Q: The lone tryptophan in this sequence of the regulatory protein RecX sits on a helix, at a site faced by a 94-residue minibinder. Here are both chains.

Target: MKITDISVTKKGRYALFVDGEFLFSAEEEALVRSGLRPGMETDIHTLEALRRESEYIYGREWALHLLEYKAYSRRMLLDRLRRQIDEDIAEQVADRLCELGLIDDRYYASTYARDLFRLKGYSRQRIAQALRQKGIEPDTIEEVLEQFDAGESDARLRELIRKKYARYLGEEKGRQRAVNALLRMGYKYGEIRPALAEVLEELGVEEELDPED

Starting binder: MKKETKKQLLSVVRMAIMSLYDIGEPQYDKYIEQLEELHDKIRDDKITAEEAIEELADILEKILAYKDLERLYRLYFKAFLKQVERIAKREAEQ

Predicted starting complex, target first:
């Protein structure tokens, strides 16, 4: 196999042509270390080693670019990388960034959970579900959820009902709509019923609610 | 689909996505989206080899139709399309 041309792109990567055909583009650092030049004979093993090293360098730089714009969990970063590089190389990139502290699932989960609690009004159970979807480990989820006091969660539920649903509570259809929305936020009926009853009493609504605790 | 066919198709799709990001021109953004969706369908076995080959070839041909595609990247996408054609030939020989 003969290297017939090496051409630079606008982005500073190098297109390799082998036996007259484009094979892949390589990162400059990897190409320089390989010692490969136009006119040289080479083999598939050397070319594959170059491709893998180049993908690692590319993936690392791409991951750093992504991190400039937002936080990522390890799973989120892997999902983005695997669309452009081999999955095993994407795993190596993610592991390295974890070692350097540039991605941190505990920090990500804590921040994301707090936002869901404060901005979306989600229950602890709904927050746990969202964290699982981001690939956060069960032990980390449990630790993050400890930051939410039970009394603070109850106060948040009542505040949510007062601010967002109070105007609907005068009619049964409006109360049903409020209950369904709160269920989707991850609250259970046993939590919703007493909170709803308390807000209704505060508002002076005459509707009877189930007296069950 | 066969494991080797899946691996080869994903390799072409990844190289195409990487190349379009490298070009960085907004007129290709819709093809990045289509290729990312295709990648996920192939990875998750939600598409047949024949369907994936047809969709990928169609996307590659549309990119090659752009008159202002830079010469070097035109060689990239021609090579990608040639690889898809080789995969299609192998699948037809079964």
């Amino acid at each position: 196999m003969k290297i017939t041309d090496i051409s630079v792109t606008k982005k500073g990567r190098y297109a390799l042509f082998v036996d007259g055909e484009f094979l892949f583009s390589a990162e400059e650092e990897a190409l320089v270390r390989s010692g490969l030049r136009p006119g040289m004979e080479t083999d598939i093993h050397t070319l594959e080693a170059l491709r893998r090293e180049s993908e690692y360098i590319y993936g690392r730089e791409w991951a750093l670019h992504l991190l400039e714009y937002k936080a990522y969990s390890r799973r989120m970063l892997l999902d983005r990388l695997r669309r452009q590089i081999d999955e095993d190389i994407a795993e190596q990139v993610a592991d390295r960034l974890c070692e350097l502290g540039l991605i941190d699932d505990r920090y990500y989960a804590s921040t994301y959970a707090r936002d869901l609690f404060r901005l979306k009004g989600y229950s602890r159970q709904r927050i746990a579900q969202a964290l699982r979807q981001k690939g956060i480990e069960p032990d980390t989820i449990e630790e993050v959820l400890e930051q939410f006091d039970a009394g603070e969660s109850d106060a948040r539920l009542r505040e949510l009902i007062r601010k967002k649903y109070a105007r609907y509570l005068g009619e049964e259809k409006g109360r049903q709509r409020a209950v369904n929305a709160l269920l989707r936020m991850g609250y259970k009926y046993g939590e919703i019923r007493p909170a709803l009853a308390e807000v209704l009493e505060e508002l002076g609504v005459e509707e009877e609610l189930d007296p069950e605790d | 689909m066969k494991k080797e066919t899946k691996k080869q198709l994903l390799s072409v799709v990844r190289m195409a996505i990487m190349s379009l990001y490298d070009i960085g021109e907004p007129q290709y953004d819709k093809y990045i989206e289509q290729l990312e969706e295709l990648h996920d369908k192939i990875r998750d076995d939600k598409i047949t080899a024949e369907e994936a080959i047809e969709e990928l070839a169609d996307i590659l041909e549309k990119i090659l139709a752009y008159k202002d595609l830079e010469r070097l990247y035109r060689l990239y996408f021609k090579a990608f399309l040639k690889q898809v054609e080789r995969i299609a030939k192998r699948e037809a020989e079964q």

How do they meet?

A: Every structure and binding effect here is computed, and none of these binders has been made or tested. The binder's first two helices meet RecX's Trp62, Tyr58 and the stretch from Arg82 to Asp86. Its fourth helix lies across RecX strands carrying Phe17 and Phe22.

Q: Each candidate edits the parent, the best binder so far. How does Arg14→Phe/Ile17→Asp bind by comparison?

A: Far more weakly, by prediction, with no reliable placement on the target. The parent's Arg14 forms a salt bridge with RecX's Asp86 and a hydrogen bond to its Arg82 backbone, and phenylalanine can make neither. Aspartate puts charge where the binder's Ile17 rests against RecX's Arg83 and Gln84. Either edit could be responsible.

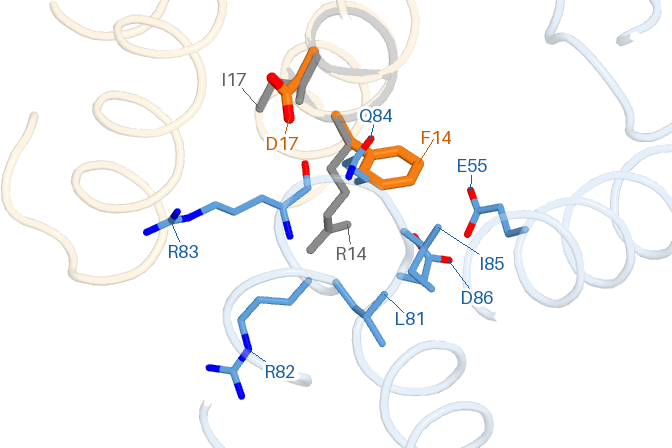
Arg14→Phe/Ile17→Asp overlaid on the parent's pose near RecX's Arg82 to Asp86, with old side chains gray, new ones orange and target residues blue. Throughout, dashed lines are the polar contacts of just the one model drawn; the description keeps to bonds found in a majority of the models.

Q: Would Ile17→Val/Asp22→Ile/Glu25→Asp/Leu75→Val make binding worse or better?

A: Much worse, the prediction says, and the pose is uncertain. Isoleucine cannot keep the binder's Asp22 salt bridge to RecX's Arg13, and the valines shorten side chains touching RecX's Arg83, Gln84 and Phe17. The binder's Glu25 has no steady contact to lose.

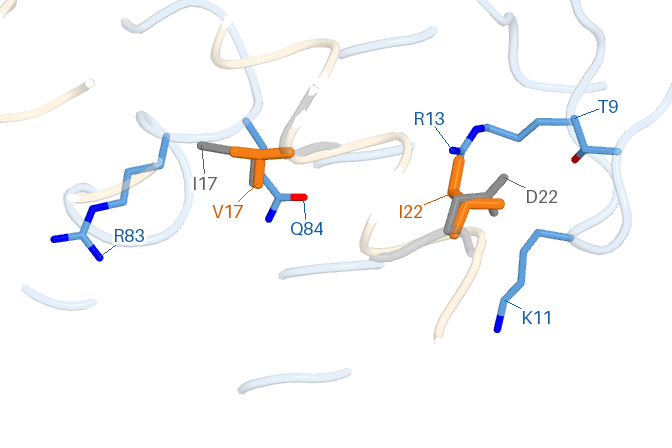
Asp22→Ile and Ile17→Val on the parent's pose, with RecX's Arg13, Arg83 and Gln84.

Q: With Met18→Lys/Asp22→Glu/Arg43→Tyr/Tyr76→Ala, does the binder hold on any differently?

A: Yes, it is predicted to lose much of its hold, leaving no dependable complex. Lysine would bring positive charge beside RecX's Arg13, and alanine removes a ring lying against RecX's Ala15, Phe22 and Ser25. These are suspects only, since the edits come together.

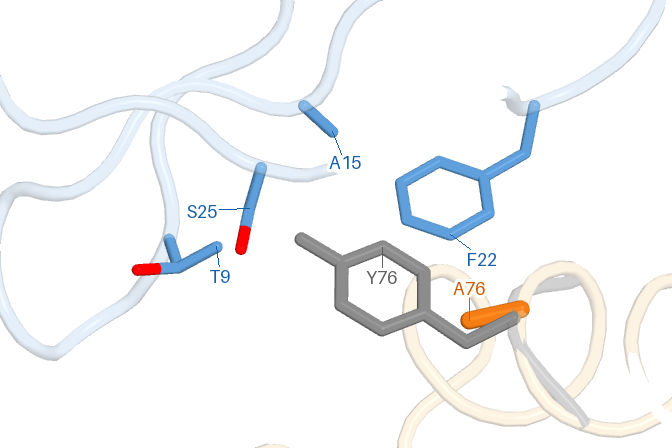
Tyr76→Ala on the parent's pose, with RecX's Ala15, Phe22 and Ser25.

Q: Is Asp22→Glu/Glu70→Met expected to keep, gain or lose binding?

A: To lose a great deal, with no settled pose. Glutamate keeps its charge, but its extra length may misalign the salt bridge to RecX's Arg13. Methionine removes an acid beside RecX's Lys10, which could matter as much.

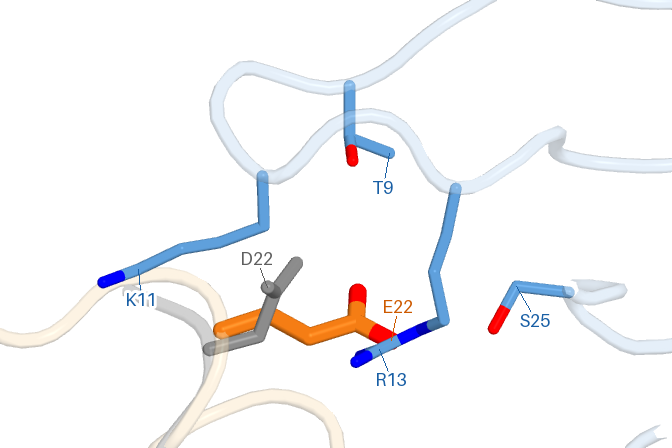
Asp22→Glu on the parent's pose, with RecX's Thr9, Lys11 and Arg13.

Q: Does Asp22→Glu/Glu36→Met/Arg43→Phe/Tyr76→Arg make a weaker binder?

A: Yes, a far weaker one in the prediction, which cannot place it with confidence. Methionine forfeits the binder's Glu36 salt bridge to RecX's Arg83, and arginine brings charge toward RecX's nonpolar Ala15 and Phe22. Any benefit from removing the binder's Arg43 beside RecX's like-charged Arg82 is hidden.

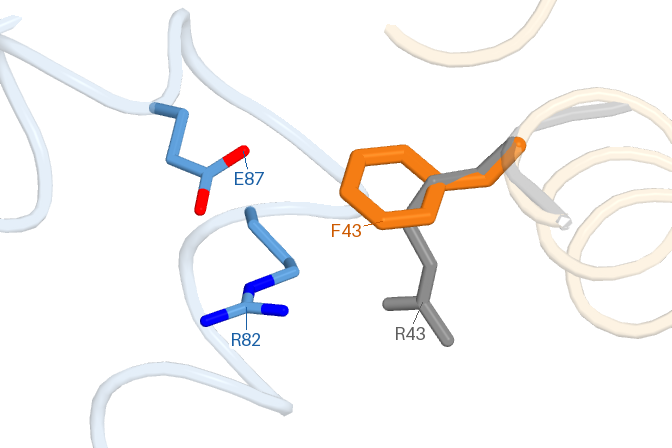
Arg43→Phe on the parent's pose, with RecX's Arg82 and Glu87.

Q: Would Ile17→Gln alone lose grip?

A: Yes, its predicted grip loosens greatly, and no trustworthy pose remains. Here the cause is a single edit. The binder's isoleucine probably fits against the carbon portions of RecX's Arg83 and Gln84 in a way a flexible, polar side chain cannot. Polar residues can still offer a greasy surface.

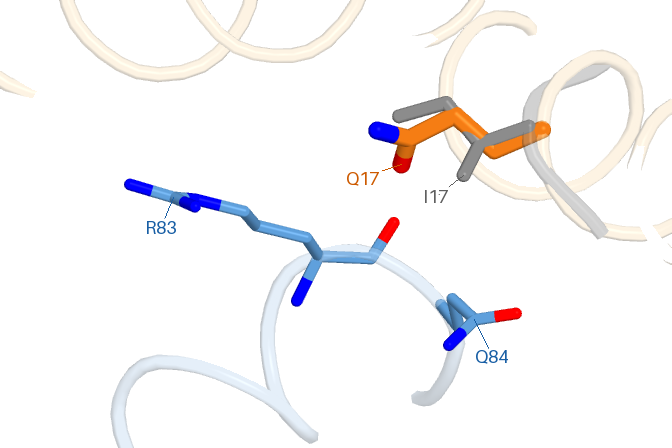
Ile17→Gln on the parent's pose, with RecX's Arg83 and Gln84.

Q: How does Ile17→Lys/Asp40→Asn/Arg43→Ala/Ala79→Glu compare with the parent?

A: It is predicted to bind far more weakly, and its position is unresolved. Lysine would put positive charge beside RecX's Arg83, just as asparagine gives up the binder's Asp40 salt bridge to that residue. Glutamate would also press an acid against RecX's Phe22.

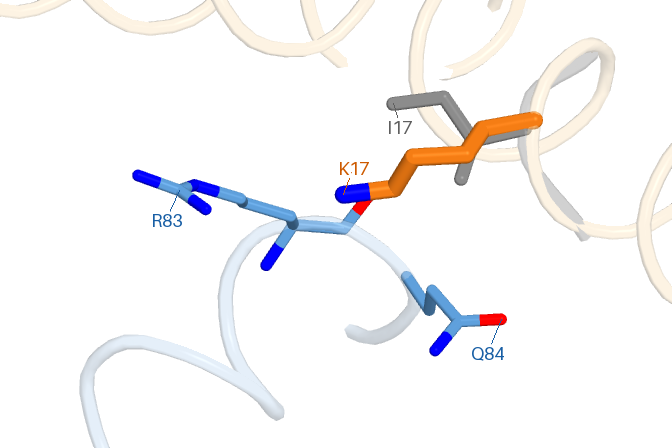
Ile17→Lys on the parent's pose, with RecX's Arg83 and Gln84.

Q: Is binding better or worse with Tyr21→Phe/Glu70→Lys/Leu72→Asn/Phe80→Ile?

A: Far worse, as modelled, without a convincing pose. Phenylalanine keeps the ring that meets RecX's Trp62, so the other edits look more suspect. Lysine would face RecX's Lys10, asparagine replaces a leucine covering RecX's Ala15 and Phe17, and isoleucine removes a ring touching RecX's Phe22.

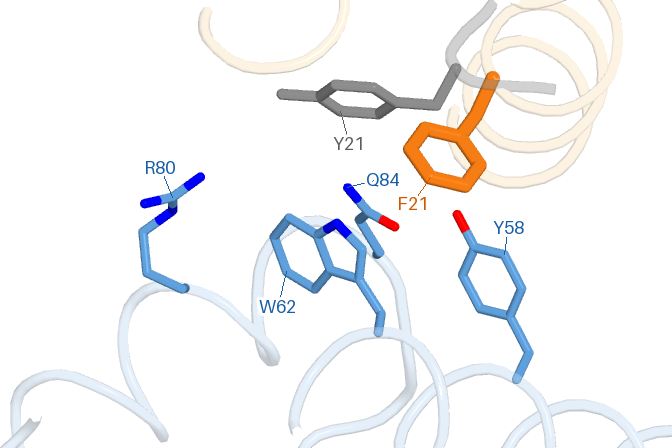
Tyr21→Phe with RecX's Tyr58, Trp62 and Gln84.

Q: Does Glu25→Ala/Arg86→Lys change the hold?

A: Yes, the predicted hold slackens. Lysine preserves the salt bridge to RecX's Glu21, and binder position 25 has no steady contact before or after, so local contacts don't explain it. Elsewhere, the binder's Leu72 leaves RecX's Ser7 and Phe17, and its Tyr73 leaves RecX's Thr9.

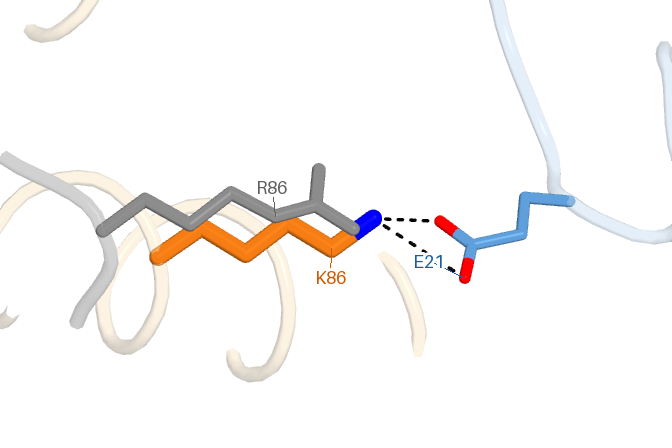
Arg86→Lys with RecX's Glu21.

Q: Should Met18→Gln keep, gain or lose binding?

A: It is expected to gain, and becomes the parent. Methionine simply leans on RecX's Arg13 and Tyr58. Glutamine keeps the Tyr58 contact and adds hydrogen bonds to RecX's Arg13 and Gln84 backbone. A neutral amide of similar length seems to satisfy polar groups that methionine cannot.

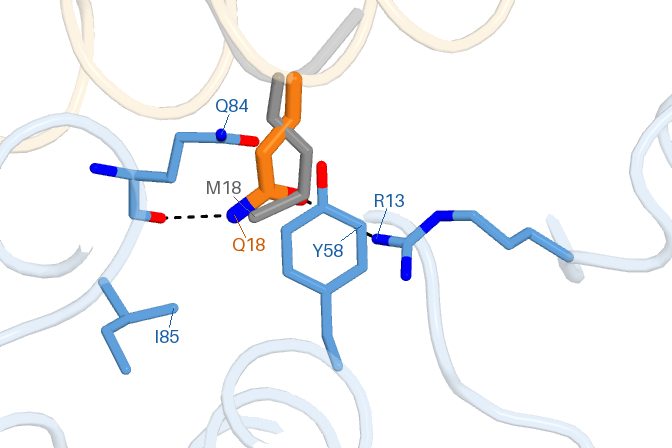
Met18→Gln with RecX's Arg13, Tyr58 and Gln84.

Q: Is Phe80→Glu a weaker binder than this parent?

A: Yes, it is predicted to be weaker. The binder's ring touches RecX's Phe22, whereas glutamate finds no steady partner. The binder's Asp22 also trades RecX's Arg13 for Thr9 and Lys11, and its Glu25 pairs with RecX's Lys10, but these gains apparently cannot replace the aromatic contact.

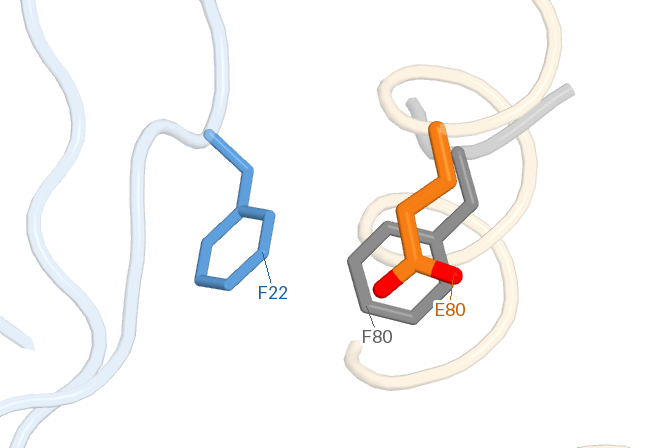
Phe80→Glu with RecX's Phe22.

Q: Would Ser11→Phe/Asp22→Phe loosen the grip?

A: Yes, greatly, according to the prediction. Both new rings find contacts: the binder's Phe11 with RecX's Arg51, and its Phe22 with RecX's Lys11, Arg13 and Tyr58. But the salt bridge to Arg13 goes, and the binder's Arg14 loses its hydrogen bonds to RecX's Arg82 and Ile85 backbone. The bulk may push the first helix out of position.

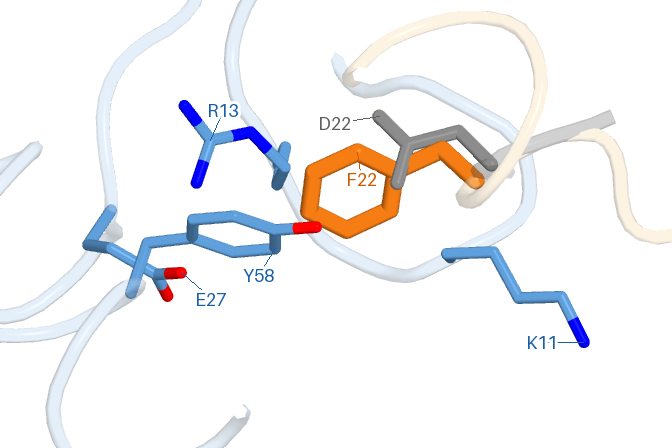
Asp22→Phe with RecX's Lys11, Arg13 and Tyr58.

Q: How does Met15→Lys/Gln18→Lys/Arg43→Tyr/Tyr76→Ala bind relative to the parent?

A: Far more weakly, by prediction, with no credible pose. One lysine replaces the amide bonded to RecX's Arg13, and the other brings charge near RecX's Leu23 and Phe24. Alanine gives up the tyrosine's contacts with RecX's Ala15, Phe22 and Ser25. The blame cannot be divided.

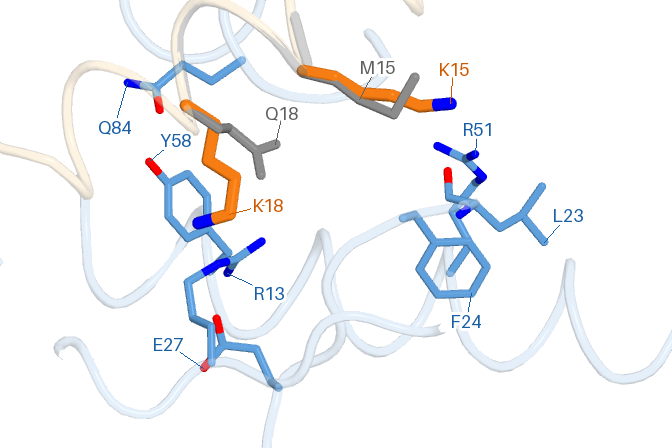
Gln18→Lys and Met15→Lys on the parent's pose, with RecX's Arg13, Leu23, Phe24 and Gln84.

Q: Would Arg43→Tyr/Tyr76→Ile be worse or better?

A: Much better, as computed, and both edits carry forward. The binder's Arg43 sits against RecX's like-charged Arg82. Tyrosine keeps that contact without the repulsion and hydrogen-bonds to RecX's Glu87. Isoleucine lets go of RecX's Ala15 and Ser25 but stays on Phe22, while the binder's Asp22 gains a salt bridge to RecX's Lys10. Neither edit can claim sole credit, though the earlier losses with Arg43→Tyr probably reflect its companions.

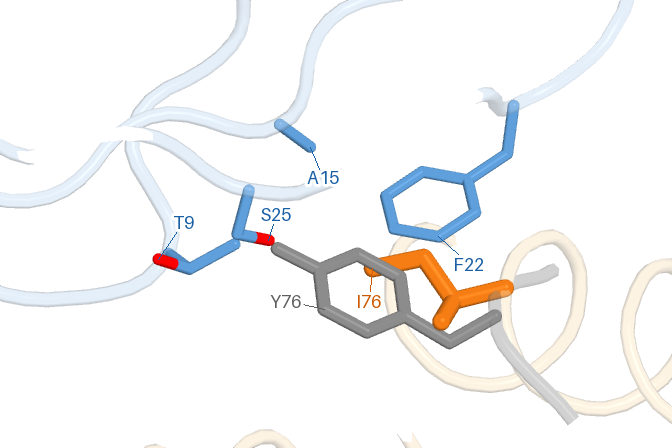
Tyr76→Ile with RecX's Ala15, Phe22 and Ser25.

Q: Does Met15→Leu/Leu75→Asn/Lys78→Glu/Ala79→Thr hold on differently?

A: Yes, it is predicted to hold better, and it is the new parent. Leucine and asparagine keep the contacts with RecX's Phe24 and Phe17 respectively, and glutamate, like the lysine before it, has no steady partner. Threonine adds contact with RecX's Glu21 and a hydrogen bond to its Phe22 backbone, a plausible but unisolated source of the gain. The binder's Asp22 swaps its salt bridge for hydrogen bonds to RecX's Thr9 and Lys10 backbone.

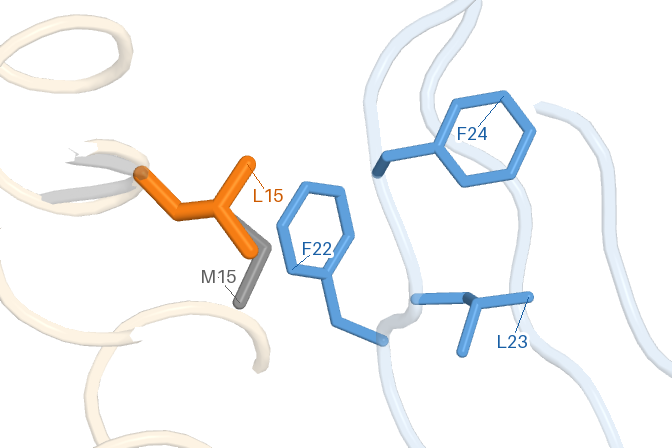
Met15→Leu with RecX's Phe22, Leu23 and Phe24.

Q: Is Asp40→Glu/Tyr73→Gln likely to keep, gain or lose binding?

A: It is predicted to keep about the same binding, so the parent stays. The longer acid reaches RecX's Arg82 as well as Arg83. However, glutamine loses the tyrosine's hydrogen bond to RecX's Lys10 backbone and only grazes Thr9, and the binder's Arg14 loses its bonds to the target backbone. Gains and losses may cancel.

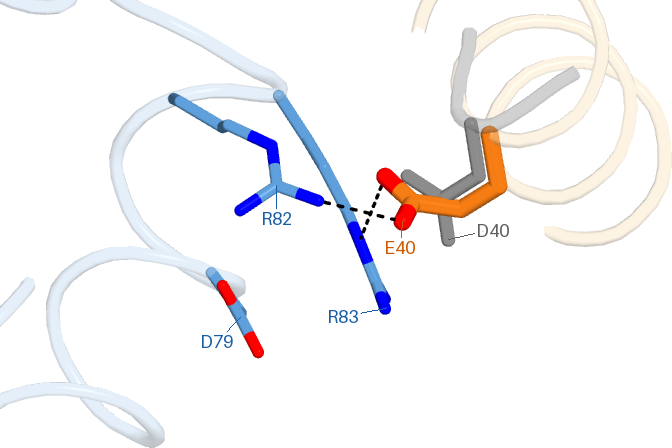
Asp40→Glu with RecX's Arg82 and Arg83.

Q: Does Leu15→Gln/Ile17→Leu/Glu36→Arg/Arg86→Tyr weaken the binder?

A: Yes, predicted binding is weaker. Glutamine only brushes RecX's Phe24, and leucine scarcely reaches RecX's Arg83, hinting that shape matters at binder position 17. Arginine turns a salt bridge with Arg83 into a meeting of like charges, and tyrosine abandons RecX's Glu21.

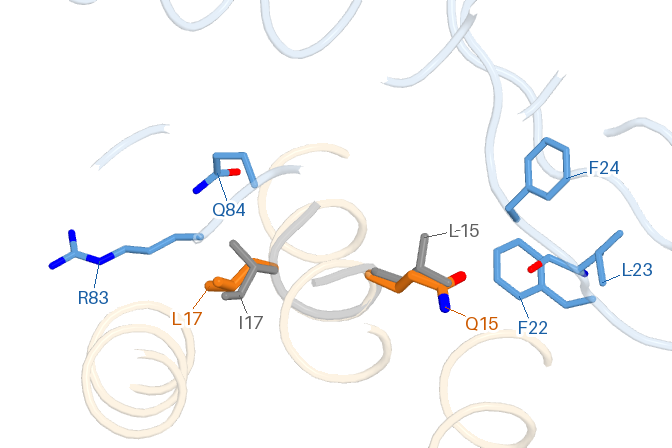
Leu15→Gln and Ile17→Leu with RecX's Phe24, Arg83 and Gln84.

Q: Would Tyr21→Val/Arg86→Ala lose grip?

A: No, the predicted grip is about the same, and the parent is kept. Valine still touches RecX's Trp62, though not Gln84. Alanine drops the salt bridge to RecX's Glu21, but the binder's Lys82 takes it up, which may compensate.

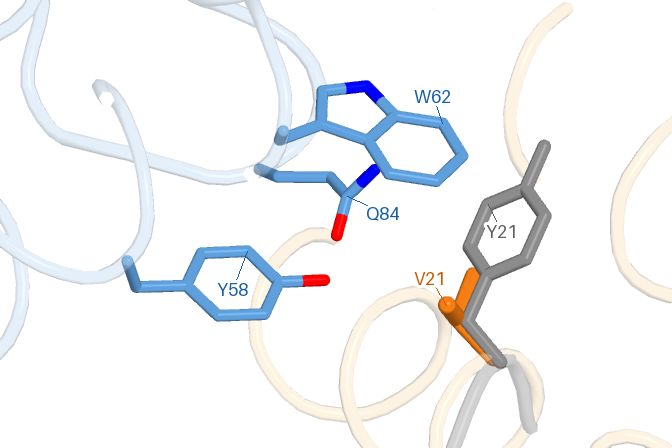
Tyr21→Val with RecX's Tyr58, Trp62 and Gln84.

Q: Which design is best overall?

A: The one carrying Met15→Leu/Met18→Gln/Arg43→Tyr/Leu75→Asn/Tyr76→Ile/Lys78→Glu/Ala79→Thr. It is predicted to bind far better than the start, with a confidently modelled interface.

Final binder: MKKETKKQLLSVVRLAIQSLYDIGEPQYDKYIEQLEELHDKIYDDKITAEEAIEELADILEKILAYKDLERLYRNIFETFLKQVERIAKREAEQ

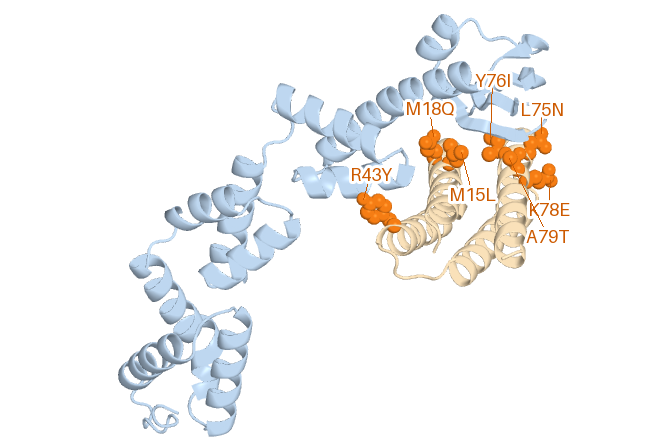
The final complex, with RecX pale blue, the binder pale orange and side chains that differ from the start as orange spheres.

Q: What does this target want from a binder?

A: Around RecX's Arg82 to Glu87, the predictions favor the binder's Arg14 for backbone bonds and a salt bridge, a snug Ile17, acids at 36 and 40, and Tyr43 in place of a positive charge. They favor the binder's Gln18 between RecX's Arg13 and Gln84, and its short Asp22 near RecX's Thr9 to Arg13.

Over RecX's Phe17, Phe22 and Phe24, they favor the binder's nonpolar Leu15, Leu72, Ile76 and Phe80, with Thr79 bonding to the strand's backbone. Binder positions 21 and 86 appear more forgiving.

The clearest things to avoid, each shown by a single edit, are polar glutamine at binder position 17 and an acid at 80. Combined edits also argue against bulk at binder position 22, alanine at 76, and positive charge facing RecX's Lys10, Arg13 or Arg83.